Substitutions in a minibinder against a Pseudomonas aeruginosa nitrogen regulatory protein

The target is the nitrogen regulatory protein of Pseudomonas aeruginosa.

Target sequence: MIRLEQILTPGRSLVNVPGGSKKRVLEQIANLVARELPEFDAQTIFENLVAREKLGSTGFGNGIAIPHCRLSGCQSPISAVLHLDAPVDFDALDGAPVDLLFVLLVPEAATEEHLELLRQIAAMLDRADVRDRLRSAPTAEALYQIVVDVQNGQ

Starting binder sequence: SEESEEKDAAIVKKAKKLLPEAQEVNEKVKKLFRKVKKIKPKNPKEKEKLEKILEKLMKEFLAVQAILDLLQYKKIMAEKRIREARERKAQ

Predicted complex (target, then binder):
């Protein structure tokens, strides 16, 4: 099990993010990551996320999306978590619009680790009490701390 | 090298064949998930059975997400290596 606090930071956690469209949300994700990790190019992250999304939506249901892609130069997984101010159509598994996003950027060579991380994140976010807590977080720090608390059994 | 380009071309060809097949599986899993999600259980035993089916479909969805990502990545990287090799030869 990979500990999410090792791949997520408060600086990559955002609340009240403007919704709008799927493409706009993916652009905001890319900008967020590149702002905190300037060794990565925002346009490259954005293009990789869009290209992956076009193969089949990364919307997992219950208002959750887990946008993910491989990123050149990435040495270990990188996560971000965002709560939107309004849900956005994502063509998700259950057809529901998305307001909670848990982002996963992985090293180019990741295979089994990639699937295990997706399973871990999906299992955490399948819990209604977890989704309710994340949606109620008033700040980026609170959002981040809930992820950490949940993984620690809280 | 010519052998390296042949390997990369084979990777691109295989990915171009498999990607649509994986996408079709993805759409079938989504349709089935939505259909099962709409079933109203008659009793607690049926509810538990339907929940287990949805759990299995979620696992299949996750596996397909990983396959789509891997196939696209292999295709893109092989295409990039081919392009870069051709650019070096043109200098």

All structures and changes in binding described here are computed predictions, not measurements.

The first trial changes the binder's lysine 30 to isoleucine. On helix 1, this lysine forms a salt bridge with target Asp91, hydrogen-bonds to its backbone and lies against target Leu93. The variant's affinity is estimated to be close to that of the running best, here the starting design. Isoleucine keeps only the Leu93 contact, which suggests the salt bridge is not essential. Lys30 stays.

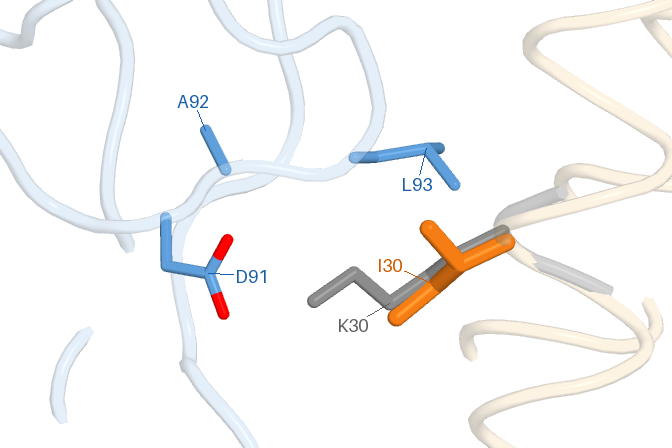
Lysine 30 to isoleucine, with the old side chain in gray, the new one in orange and target Asp91, Ala92 and Leu93 in blue. The close-ups each come from a single predicted structure, whose polar contacts are dashed; the text goes by what most predictions agree on, which may be fewer bonds.

On helix 2, the binder's Met58 rests on target Phe60 and Leu93. With methionine 58 changed to isoleucine, the binder is predicted to perform like the running best. The shorter side chain reaches Phe60 but not Leu93, apparently at little cost, and methionine is retained.

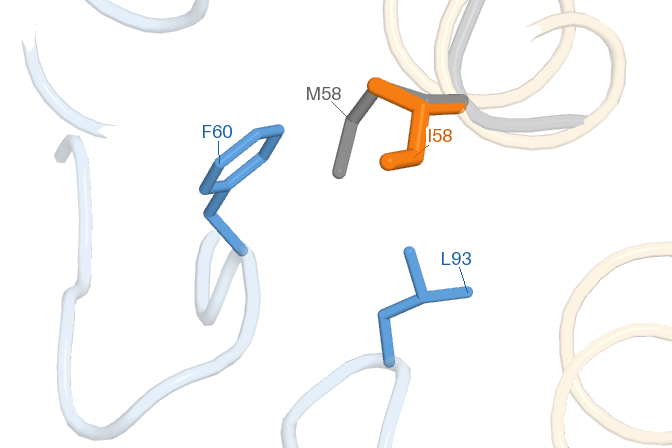
Methionine 58 to isoleucine, beside target Phe60 and Leu93.

The binder's Phe61, a turn along, sits against the same target residues. With phenylalanine 61 changed to leucine, the binder is expected to bind less tightly. Leucine touches target Phe60 but loses Leu93, and binder Lys30 lets go of target Asp91. The larger ring probably spans these target loops better.

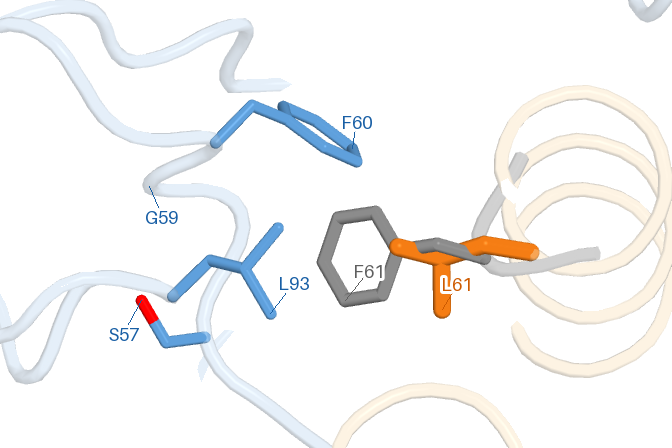
Phenylalanine 61 to leucine, with target Ser57, Gly59, Phe60 and Leu93.

Next the binder's lysine 30 goes to methionine, replacing the side chain that engages target Asp91 and Leu93. Of the two designs, the better predicted binder is the running best. Methionine keeps only Leu93, and binder Phe33 and Arg34 both lose contact with target Asp94. Isoleucine gave up the charge without penalty, so side-chain shape and its effect on the neighbors are the likelier cause.

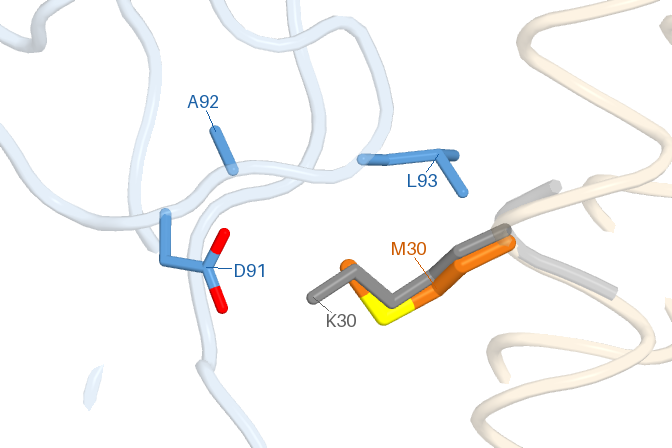
Lysine 30 to methionine, near target Asp91, Ala92 and Leu93.

The binder's Leu68, on helix 2, leans on target Leu55. Given leucine 68 to tryptophan, the model expects diminished binding. Tryptophan still meets Leu55, but binder Gln23 loses its hydrogen bond to that residue's backbone, and binder Asp69 trades target Arg70 for Arg52. The bulky ring may shift how the helices sit.

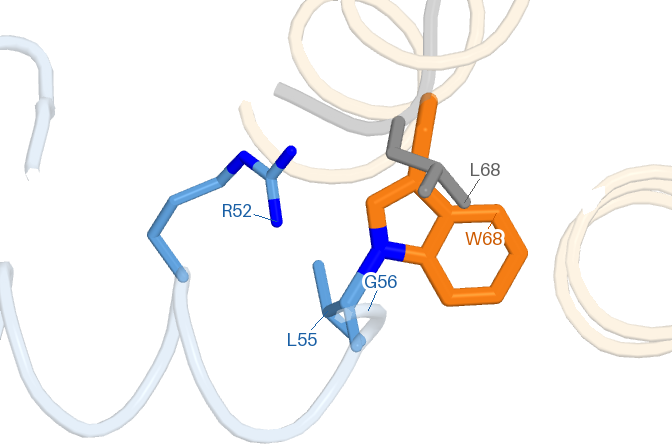
Leucine 68 to tryptophan, with target Arg52, Leu55 and Gly56.

Changing the binder's glutamine 23 to methionine replaces the helix 1 amide that bonds to the backbone of target Leu55. Affinity is estimated to be near that of the running best. Methionine lies against Leu55 instead, so nonpolar contact may offset the missing hydrogen bond. Gln23 stays.

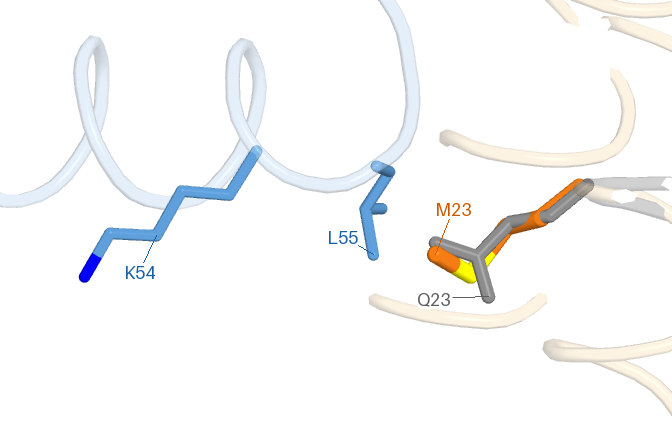
Glutamine 23 to methionine, beside target Lys54 and Leu55.

The binder's lysine 30 to phenylalanine puts a ring where the lysine met target Asp91 and Leu93. This variant is predicted to underperform the running best by a wide margin. The ring contacts target Ala92 and Leu93, but Asp91 loses its salt bridge to binder Arg34 as well as the one to position 30. A rigid aromatic group seems to disturb the fit to this loop as isoleucine does not.

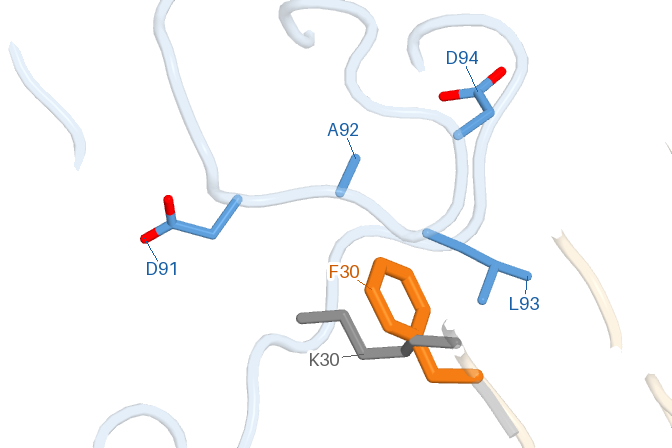
Lysine 30 to phenylalanine, along the target loop from Asp91 to Asp94.

The next substitution is the binder's leucine 68 to aspartate, again at the contact with target Leu55. The binder is expected to bind about as tightly as before. Aspartate only grazes target Arg52 and Leu55, so this position appears to tolerate lost packing better than added bulk. Leucine is retained.

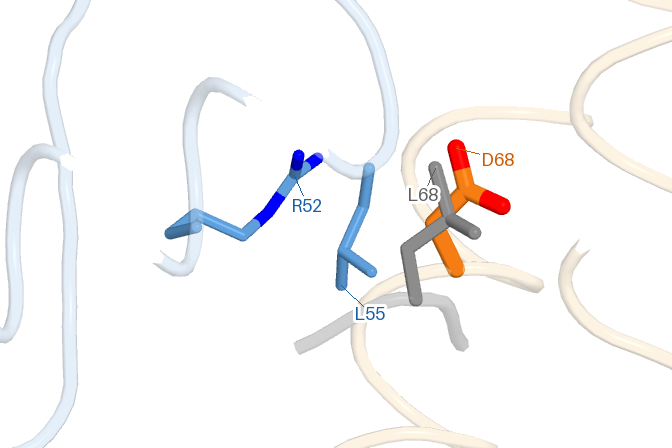
Leucine 68 to aspartate, near target Arg52 and Leu55.

Two binder substitutions now come together, phenylalanine 61 to isoleucine and glutamine 65 to histidine. Phe61 spans target Phe60 and Leu93, while Gln65, also on helix 2, hydrogen-bonds to target Arg52. Neither the variant nor the running best is predicted to be the better binder. Ile61 touches both of the ring's partners, and His65 bonds to Arg52 while nestling against target Thr58, Phe60 and His68. That packing might compensate for the smaller residue at 61, but the effects cannot be separated here. Neither substitution is kept.

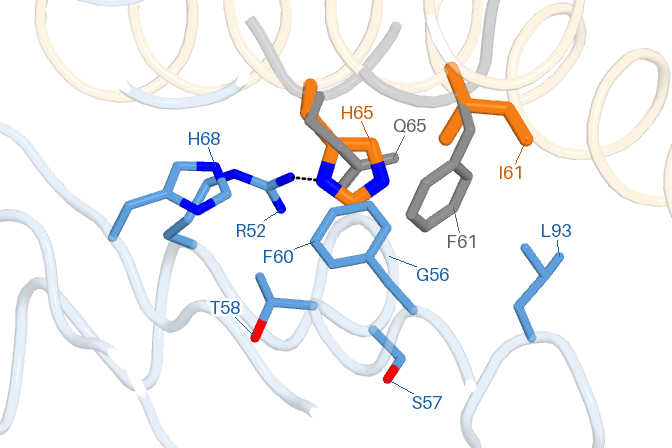
Glutamine 65 to histidine and phenylalanine 61 to isoleucine, with target Arg52, Thr58, Phe60, His68 and Leu93.

On helix 1, binder Arg34 pairs with target Asp91, hydrogen-bonds to the backbone of Ala92 and Leu93, and touches Asp94. Given arginine 34 to leucine, the model expects weaker binding. Leucine rests on target Leu93 and Asp94, but offers neither the charge nor the hydrogen-bond donors that this acidic loop probably favors.

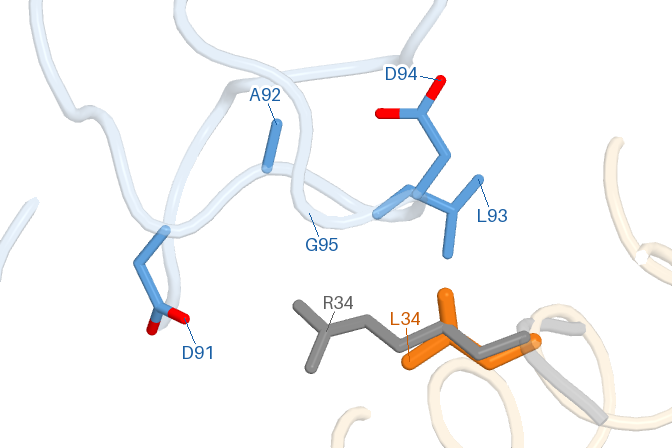
Arginine 34 to leucine, along the target loop from Asp91 to Gly95.

The binder's leucine 19 to isoleucine alters a helix 1 residue that lies against target Leu55. The variant's affinity is estimated to be higher than that of the running best, and Ile19 is carried forward. Isoleucine only brushes Leu55. Elsewhere, binder Gln65 gains a hydrogen bond to the backbone of target Ser57, and binder Asp69 leaves target Arg70 for Arg52 and His68. Similar shifts accompanied tryptophan 68, so the contacts do not readily explain the gain.

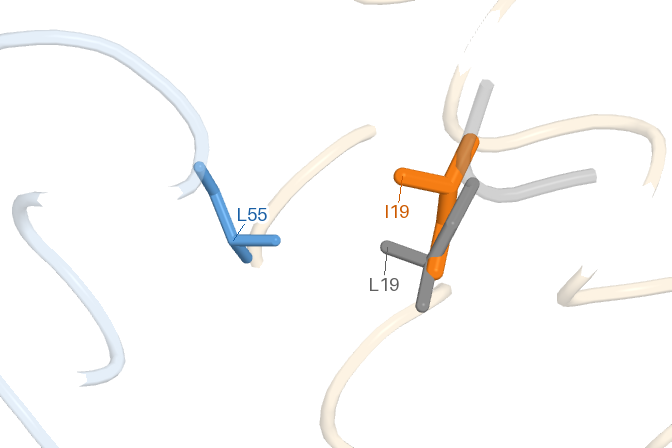
Leucine 19 to isoleucine, beside target Leu55.

The binder's methionine 58 to lysine places a charge on the side chain that touches target Phe60 and Leu93. This binder is predicted to outperform the running best, and Lys58 joins Ile19. Lysine preserves the Leu93 contact, hydrogen-bonds to the Phe60 backbone and forms a salt bridge with target Asp126. Its long aliphatic stem likely stands in for methionine while the amine adds bonds that neither methionine nor isoleucine can make.

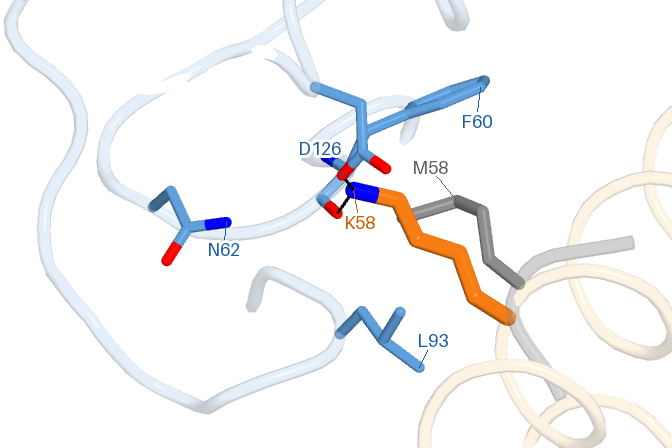
Methionine 58 to lysine, with target Phe60, Asn62, Leu93 and Asp126.

The next trial combines the binder's phenylalanine 33 to tyrosine with glutamine 65 to histidine. Phe33, on helix 1, covers target Leu93 and Asp94, and Gln65 now bonds to target Arg52 and the Ser57 backbone. With both substitutions, binding is expected to be about as tight. The new residues preserve those contacts, and histidine also meets target Gly56 and Phe60. They appear to do much the same job as the old ones, and neither is kept.

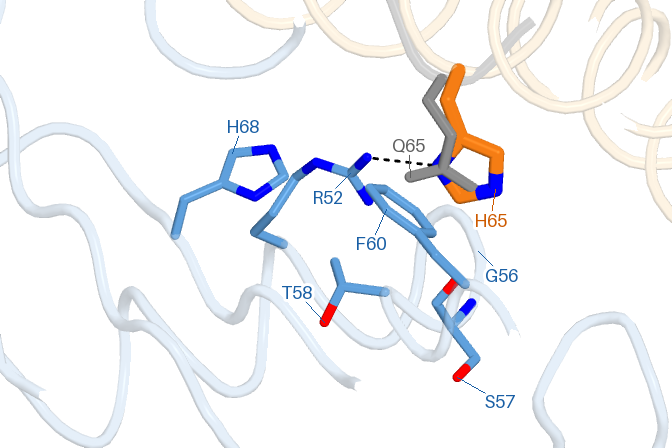
Glutamine 65 to histidine, with target Arg52, Gly56, Ser57 and Phe60.

On binder helix 2, leucine 62 goes to lysine and alanine 66 to glutamate. In the running best, Leu62 contacts target Phe60 and Ala66 hardly reaches target Leu115. The better predicted binder is the variant, by a slight margin, and both substitutions are carried forward. Lys62 keeps Phe60 and pairs with target Asp126, while Glu66 lies against Leu115 and pairs with target Arg119. Complementary charge plausibly accounts for the gain, though neither substitution can be credited alone.

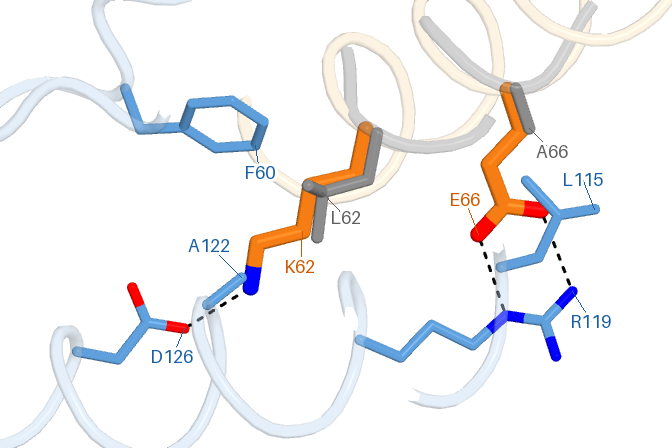
Leucine 62 to lysine and alanine 66 to glutamate, with target Phe60, Leu115, Arg119, Ala122 and Asp126.

The binder's phenylalanine 61 to isoleucine is then tried by itself, replacing the ring that still spans target Phe60 and Leu93. The model expects greatly diminished binding, and Phe61 stays. The binder cannot be placed reliably on the target, so there are no new contacts to read. Together with the leucine result, this suggests the ring is an anchor. Isoleucine was tolerated alongside His65, but that binder also differed at other positions, so rescue by histidine is only a possibility.

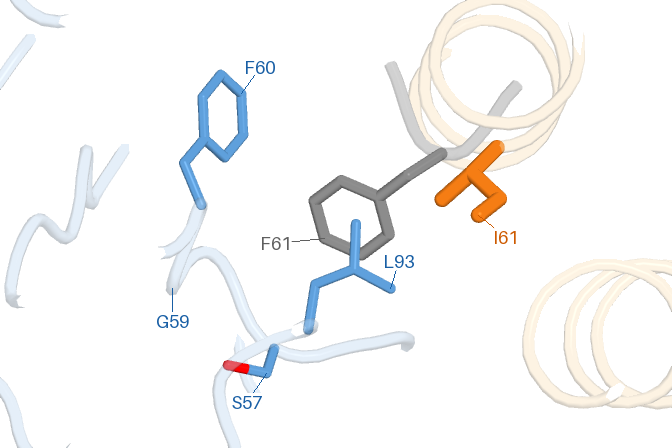
Phenylalanine 61 to isoleucine, with target Ser57, Gly59, Phe60 and Leu93.

The best design overall carries Ile19, Lys58, Lys62 and Glu66. It is predicted to bind far better than the starting design, and its interface is modelled with confidence.

Final binder sequence: SEESEEKDAAIVKKAKKLIPEAQEVNEKVKKLFRKVKKIKPKNPKEKEKLEKILEKLKKEFKAVQEILDLLQYKKIMAEKRIREARERKAQ

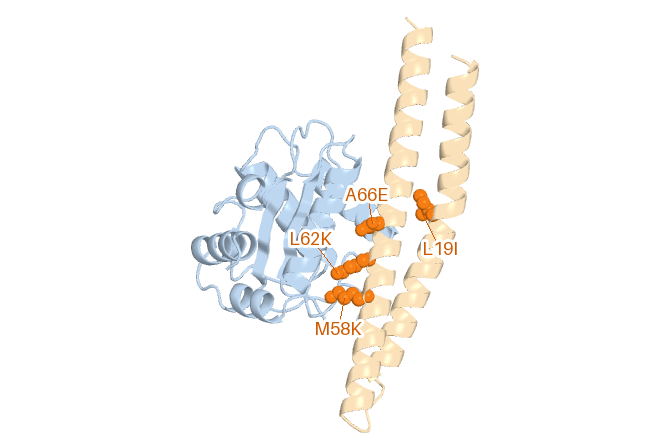
The final complex, with the target in pale blue, the binder in pale orange and the side chains that differ from the start as orange spheres.

Against this target, the predictions favor a hydrophobic center surrounded by matched charges. Binder Phe61 spans target Phe60 and Leu93, with an aromatic residue at binder position 33 also covering Leu93. Binder Arg34 and Lys30 hold the target's acidic loop around Asp91. Lysine at binder position 58 combines packing with a salt bridge to target Asp126, and binder Lys62 and Glu66 together add a little, facing target Asp126 and Arg119. Binder position 65 carries a hydrogen-bonding partner for target Arg52, which binder Asp69 also engages. Near target Leu55, isoleucine is preferred to leucine at binder position 19 for reasons that remain unclear, while position 23 accepts methionine and 68 accepts aspartate.

The predictions argue against giving the binder tryptophan at 68, leucine at 34, or methionine and especially phenylalanine at 30, and against exchanging the ring at 61 for a smaller aliphatic side chain on its own.